# Fitting a minibinder to an Acinetobacter DUF2750 protein

How does a small protein grip a surface that mixes greasy side chains, acidic groups and exposed backbone? Hydrophobic patches reward burial, but a polar group stripped of water needs a new partner. That is the problem posed by the DUF2750 domain-containing protein of the Acinetobacter calcoaceticus/baumannii complex.

Target sequence: MADTQEVWGLYKDGWALAGTEDNQKVFPVWPAKEYAELCAEHEWGGYEAELISLDDFMNELLPTLKDDEVLIGIFYTPLNNGVTPEIEQVLNDLELELENY

Starting 94-residue binder: HLSPAELAARLAEAKQRLYMAWIRYIRDLLILIRTGRDTAASRRRVYVPVDAEARILLAEIERLEALLGISPFRKVADYNPRFESSSARRRARQ

Here is the predicted structure of the unmutated complex.
């Protein structure tokens, strides 16, 4: 069974990044492979969707992005910029939601 | 016709809703793992409603960003943090 429901990035010799007009770096992630593959065009042509396990996402990626002052980008599509929350906001919101479980 | 301020407010609201939909999705996946219920089927059940809501919100965000003249982000340089891809790790083991 493909397994597509997790965290996905785009990868080719390194992870794809976006840049805002203010030169803020943004690491794009997608909830499914098909979303990521829509964005593998133009400047990201030749990038492949790469799975990021939730364990790696929570324990390695998010802390690394925070240390490097890179935002996370959520739900990018070819025609819009998605959402770019601060990493600390993401961590706080996830902790709050899990407390209510 | 909505004013630019009204368009910006609607954009912020749509983005906040999309962000929270994603947060709840990640939370639900983490709960599946924590409770030992993490299967392809259970992940799909969590995903389907988020995907449906996201498609509606993304269409609205696209429309609003176009009306406001907001440019797509540009590709920046490749990012090579200490975090390695799963594919690179598999190749290294072979």
């Amino acid at each position: 069974m493909a397994d597509t429901q997790e965290v996905w990035g785009l990868y080719k010799d390194g992870w794809a990044l976006a840049g805002t007009e203010d030169n803020q770096k943004v690491f794009p992630v997608w909830p499914a492979k098909e979303y990521a593959e829509l964005c593998a065009e133009h400047e990201w042509g030749g990038y492949e969707a790469e799975l990021i396990s939730l364990d790696d996402f929570m324990n390695e990626l998010l802390p690394t992005l925070k240390d490097d002052e890179v935002l996370i980008g959520i739900f990018y599509t070819p025609l819009n910029n998605g959402v770019t929350p601060e990493i600390e906001q993401v961590l706080n919101d996830l902790e709050l939601e899990l407390e209510n479980y | 016709h909505l004013s630019p301020a009204e368009l910006a407010a609607r954009l912020a609201e749509a983005k906040q809703r999309l962000y929270m939909a994603w947060i709840r999705y990640i939370r639900d996946l983490l709960i599946l793992i924590r409770t030992g219920r993490d299967t392809a089927a259970s992940r799909r059940r969590v995903y389907v409603p988020v995907d449906a809501e996201a498609r509606i919100l993304l269409a609205e965000i696209e429309r609003l960003e176009a009306l406001l003249g907001i440019s797509p982000f540009r590709k920046v340089a490749d990012y090579n943090p200490r975090f390695e891809s799963s594919s690179a790790r598999r190749r290294a083991r072979q």

All structures and binding effects here are computed, not measured. Each step makes substitutions in the binder, starting from the best design so far, and they carry forward only if the result is superior to it.

## Step 1

What does R34L+D51F, spanning the binder's first two helices, do?

Prediction: Binding is about the same. Leu34 gives up arginine's faint contact with target Leu98. Phe51 trades a hydrogen bond to target Tyr35 for packing against that ring, Pro31 and Ala32, perhaps an even exchange.

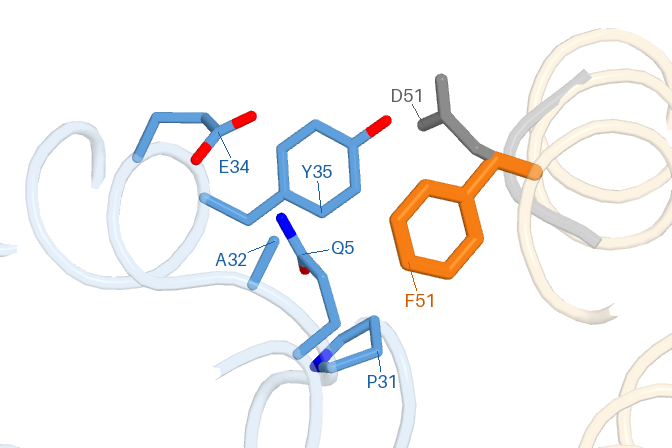
D51F is shown with the old side chain gray, the new one orange, and target residues, including Pro31, Ala32 and Tyr35, blue. In every panel, a dashed line is a polar contact in that particular model; the description keeps to bonds found in a majority of the models.

## Step 2

How does T35M+R55N, in the same two helices, fare?

Prediction: The score is essentially level. Met35 loses threonine's contact with target Tyr101, apparently a dispensable one, while position 55 only grazes target Tyr35 with either side chain.

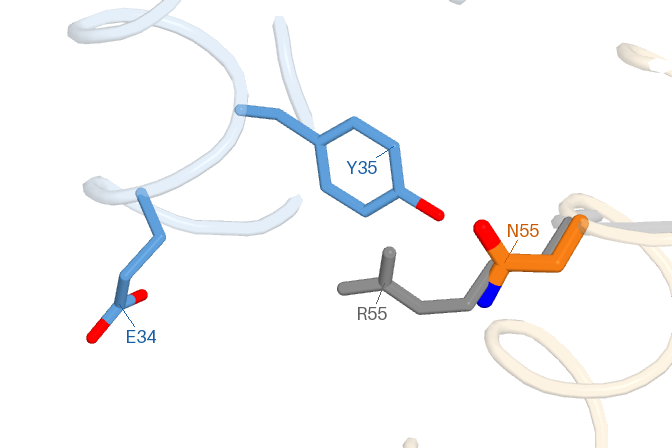
R55N is shown near target Glu34 and Tyr35.

## Step 3

What if I31N+R89N puts asparagine in helices 1 and 3?

Prediction: Little changes. The binder loses Ile31's packing against target Leu98 and Tyr101, and Arg89's salt bridge to target Asp56. The contacts do not explain why these losses are tolerated.

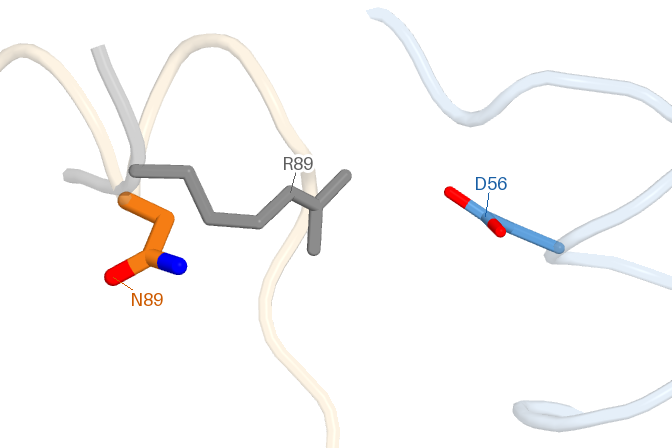
R89N is shown with target Asp56.

## Step 4

What follows from R37M+R74H, in a loop and the binder's strand?

Prediction: The designs are comparable. Met37 drops a marginal contact with target Tyr101. His74 loses hydrogen bonds to target Thr20 and Asn23 but keeps the backbone pairing with Gly19, which many side chains can support.

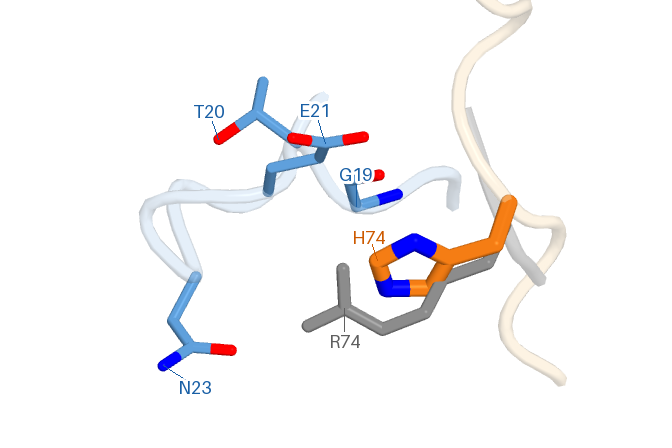
R74H is shown beside target Gly19, Thr20 and Asn23.

## Step 5

Does F73M+D78S, in the loops flanking that strand, matter?

Prediction: Hardly at all. Flexible, hydrophobic Met73 preserves phenylalanine's contacts, including target Ala18, Tyr76 and Thr84, and also reaches Val26. Ser78 gives up aspartate's hydrogen bond to target Tyr47.

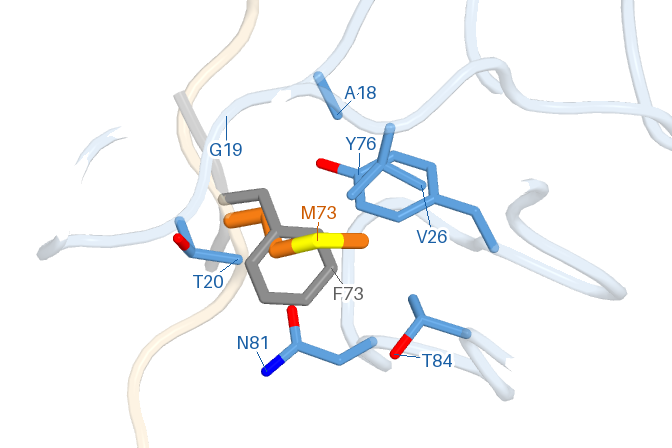
F73M is shown among target Ala18, Val26, Tyr76 and Thr84.

## Step 6

What about I31M+Y79P, in helix 1 and the loop after the strand?

Prediction: This design is predicted to bind more tightly and becomes the best design so far. Met31 keeps isoleucine's contacts with target Leu98 and Tyr101. Pro79 merely brushes target Asp13 and Gly14, surrendering tyrosine's extensive packing and its hydrogen bonds to target Trp15 and Asp68.

Those losses cannot explain a gain. Proline restricts the backbone and may reshape the loop: binder Val76 now hydrogen-bonds to target Trp44, and binder Arg82 meets target Asp68. Neither substitution can be credited alone.

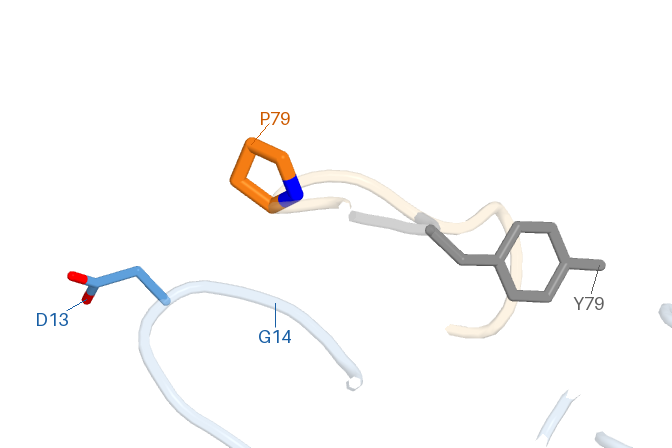
Y79P is shown near target Asp13 and Gly14, with the old binder laid onto the new pose.

## Step 7

How does F83M+S85K, further along that loop, compare?

Prediction: It is about even by the score. Met83 retains phenylalanine's packing against target Trp15, Glu60 and Leu61 but loses Ile52 and Asp56. Lys85, replacing a scarcely engaged serine, forms a salt bridge with target Glu50 that may compensate.

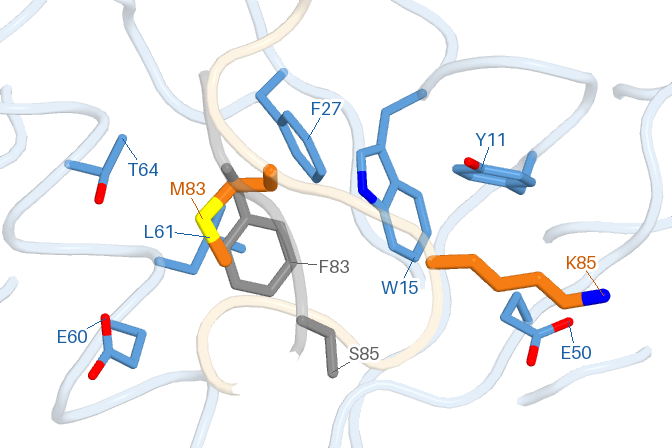
F83M+S85K is shown with target Tyr11, Trp15, Glu50, Glu60 and Leu61.

## Step 8

What happens when R27F+A88Y adds aromatic rings to helices 1 and 3?

Prediction: The design is inferior by the score. Like arginine, Phe27 lies against target Glu97, Leu98 and Tyr101, but it cannot form the salt bridge to Glu97. Tyr88 finds no lasting partner, so the lost charge pair is a plausible cause.

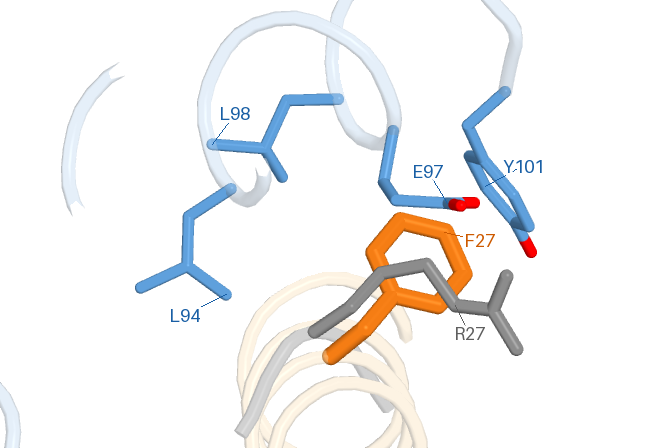
R27F is shown against target Glu97, Leu98 and Tyr101.

## Step 9

And R34Y+S86H, in those same helices?

Prediction: Binding stays much as it was. Tyr34, like arginine, only skims target Leu98. His86 gains a hydrogen bond to target Asp56 that serine lacked, but such a bond may merely replace one to water.

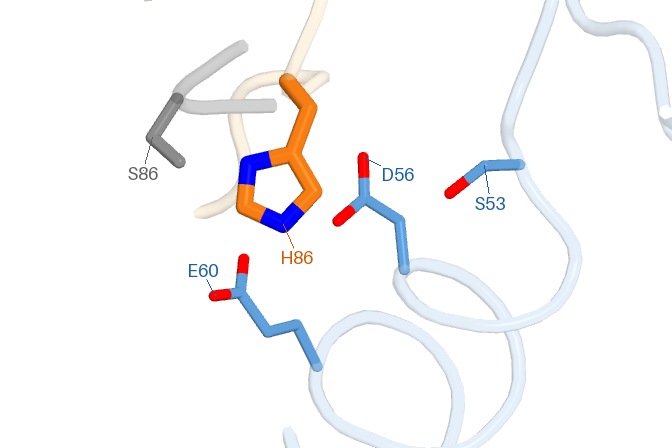
S86H is shown near target Ser53, Asp56 and Glu60, with the old binder laid onto the new pose.

## Step 10

What comes of I26A+R74Q, in helix 1 and the strand?

Prediction: The variant is predicted to bind more weakly. Ala26 scarcely reaches target Leu54 and Leu94, against which isoleucine rested. Gln74 keeps only the backbone pairing with target Gly19. Since histidine at 74 was tolerated, lost hydrophobic packing at 26 is the likelier cause, though it is not isolated.

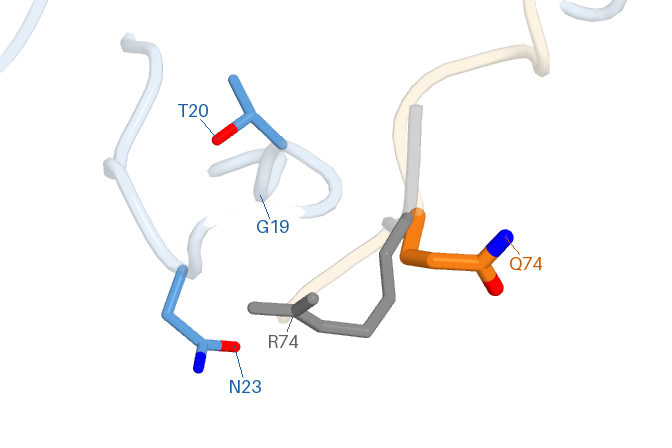
R74Q is shown beside target Gly19, Thr20 and Asn23.

## Step 11

How does L58Q+I70M, in helix 2 and the following loop, perform?

Prediction: By the score, it is inferior. Gln58 keeps leucine's contacts with target Phe75 and Thr77 and even hydrogen-bonds to the Phe75 backbone. Met70 loses only a glancing contact with target Asn81. Dehydrating the glutamine amide may cost more than its new bond repays.

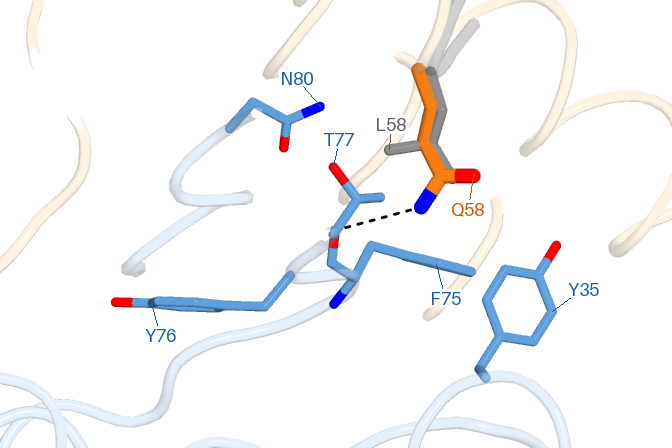
L58Q is shown with target Phe75, Thr77 and Asn80.

## Step 12

What does I33Q+P72L, in helix 1 and the loop before the strand, bring?

Prediction: It is superior by the score and becomes the best design so far. Gln33 maintains isoleucine's contact with target Leu54. Where proline only grazed target Asn81, Leu72 settles against target Leu79 and Asn80. Added nonpolar burial is a reasonable explanation, although the substitutions are not tested separately.

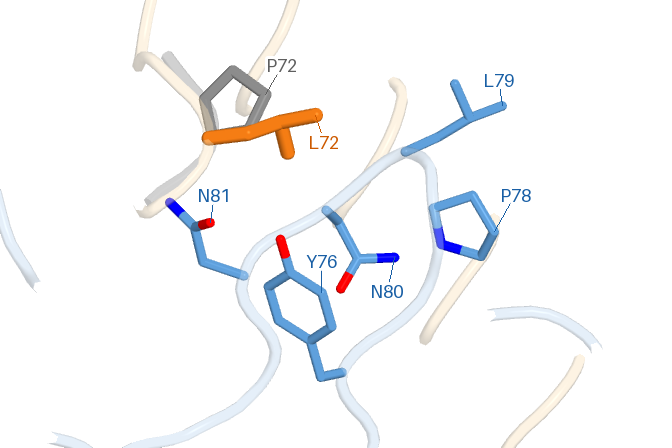
P72L is shown beside target Leu79, Asn80 and Asn81.

## Step 13

What is the effect of Y25F+K75P, in helix 1 and the strand?

Prediction: There is no clear change. Lacking a hydroxyl, Phe25 loses hydrogen bonds to the backbone of target Glu6 and Pro31 but rests against both. Pro75 keeps lysine's contacts with target Glu43 and Trp44, though not Tyr76. The remaining packing may suffice.

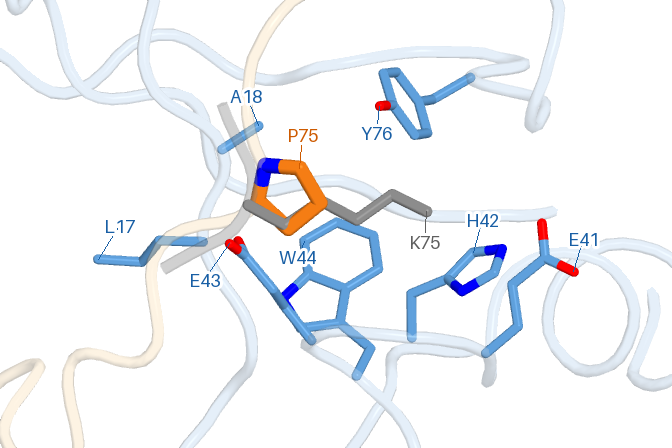
K75P is shown near target Glu43, Trp44 and Tyr76.

## Step 14

Where does L29N+L58R, in helices 1 and 2, lead?

Prediction: The design is predicted to bind far more weakly. Asn29 leaves target Leu54 for Glu6, and Arg58 loses target Phe75 while staying against Thr77 and Asn80. Both substitutions remove hydrophobic contacts and either could be responsible, but alongside step 11 this suggests that position 58 prefers a nonpolar side chain.

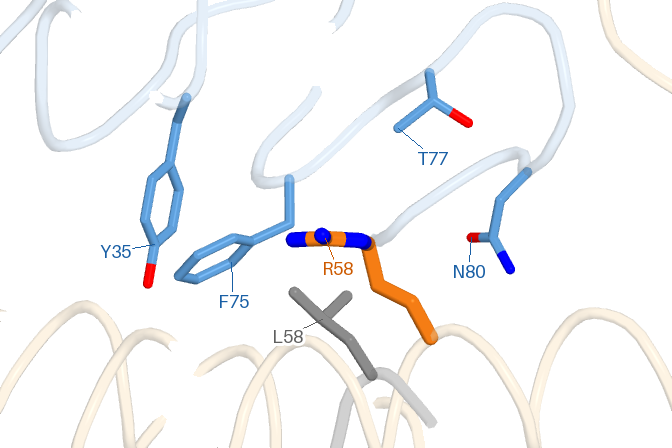
L58R is shown with target Phe75, Thr77 and Asn80.

## Step 15

What if R27L+R34S replaces two arginines in helix 1?

Prediction: The result is inferior by the score. Leu27 touches target Leu94, Glu97 and Leu98 but forfeits Tyr101 and the Glu97 salt bridge. Ser34 loses contact with target Leu98. Earlier replacements at 34 were tolerated, which points toward position 27.

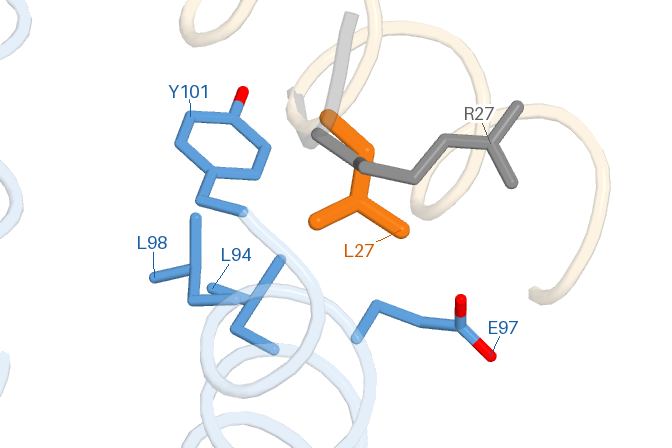
R27L is shown against target Leu94, Glu97, Leu98 and Tyr101.

## Step 16

How does F73Y+A88D, just before the strand and in helix 3, turn out?

Prediction: It roughly ties. Tyr73 loses packing against target Ala18, Gly19 and Tyr76 but gains a backbone hydrogen bond to Tyr76. Asp88, unlike alanine, hydrogen-bonds to target Tyr11. Gains and losses may cancel.

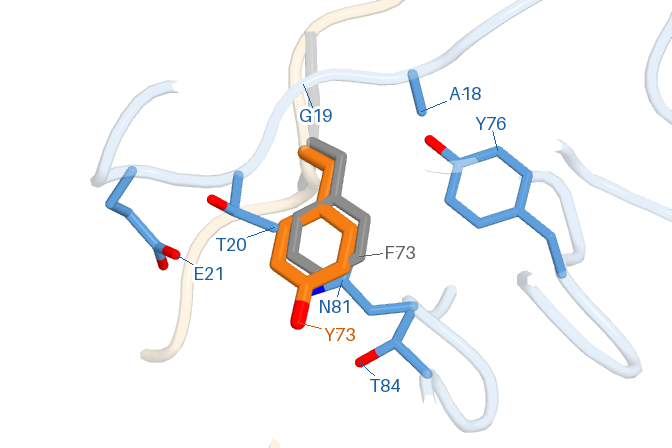
F73Y is shown among target Thr20, Tyr76, Asn81 and Thr84.

## Step 17

Does R34W+A40K, in helices 1 and 2, shift the balance?

Prediction: Not appreciably. Trp34 loses arginine's contact with target Leu98, and Lys40 loses alanine's slight touch on target Gln5. Neither larger side chain engages the target steadily, suggesting that both positions are peripheral.

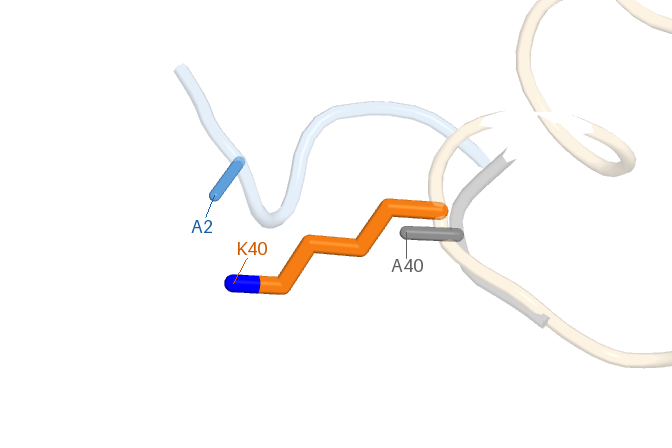
A40K is shown with target Ala2.

## Step 18

What does R27K+E84D, in helix 1 and the loop before helix 3, produce?

Prediction: This variant is expected to bind more weakly. Lys27 preserves the salt bridge to target Glu97 and reaches Asp93 and Leu94, but leaves Leu98 and Tyr101. Asp84, like glutamate, hardly meets target Glu60. Charge alone thus seems insufficient at 27, where arginine's length and flat guanidinium group may also matter.

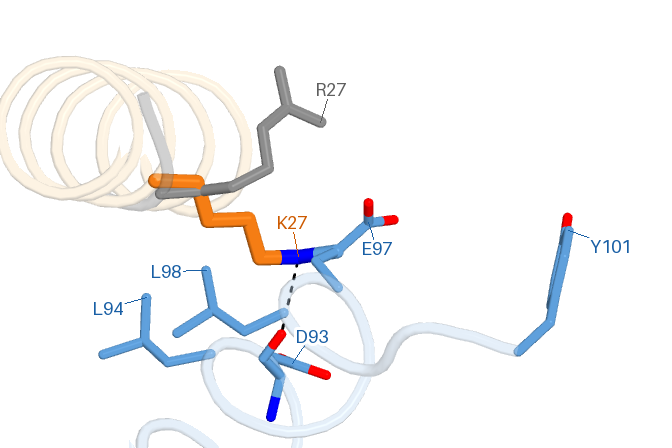
R27K is shown with target Asp93, Leu94, Glu97, Leu98 and Tyr101.

## Step 19

How does Y47H+R74Y, in helix 2 and the strand, compare?

Prediction: The score is about unchanged. The smaller His47 keeps target Gln5 and Pro31 but loses Ala32 and Tyr35. Tyr74 preserves the backbone pairing with target Gly19 and a hydrogen bond to Asn23, again suggesting latitude in this side chain.

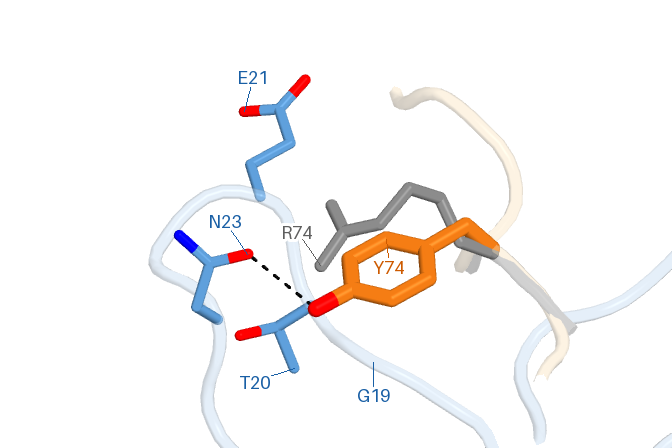
R74Y is shown beside target Gly19, Thr20 and Asn23.

## What this target wants

The best design overall carries I31M+Y79P and I33Q+P72L. It is predicted to bind far more tightly than the start, with a confidently modelled interface.

Final sequence: HLSPAELAARLAEAKQRLYMAWIRYIRDLLMLQRTGRDTAASRRRVYVPVDAEARILLAEIERLEALLGISLFRKVADPNPRFESSSARRRARQ

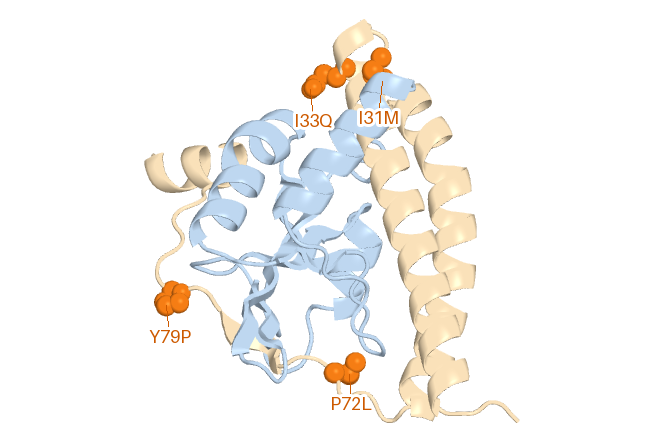
The final complex is shown with the target pale blue, the binder pale orange, and side chains that differ from the start as orange spheres.

The predictions favor a hydrophobic helix face. Binder Tyr19, Trp22, Ile23, Ile26, Leu29 and Leu30 cover a target surface that includes Leu54, Ile74, Phe75, Val90, Leu94 and Leu98, while binder Leu58 meets target Phe75 from helix 2. Positions 19, 22, 23 and 30 are never varied, so their importance is inferred from contacts alone. At binder position 27 the predictions favor arginine, which pairs with target Glu97 while lying against Leu98 and Tyr101.

Beyond the helices, the models pair the backbone of binder positions 74 and 76 with target Gly19 and Leu17, and accept aromatic residues or methionine at binder positions 73 and 83. They favor binder Leu72 together with Gln33, and Pro79 together with Met31, while position 34 accepts many side chains.

Although every substitution is judged in a pair, the predictions argue against shrinking binder Ile26, making Leu29 or Leu58 polar or charged, and replacing Arg27, even with lysine.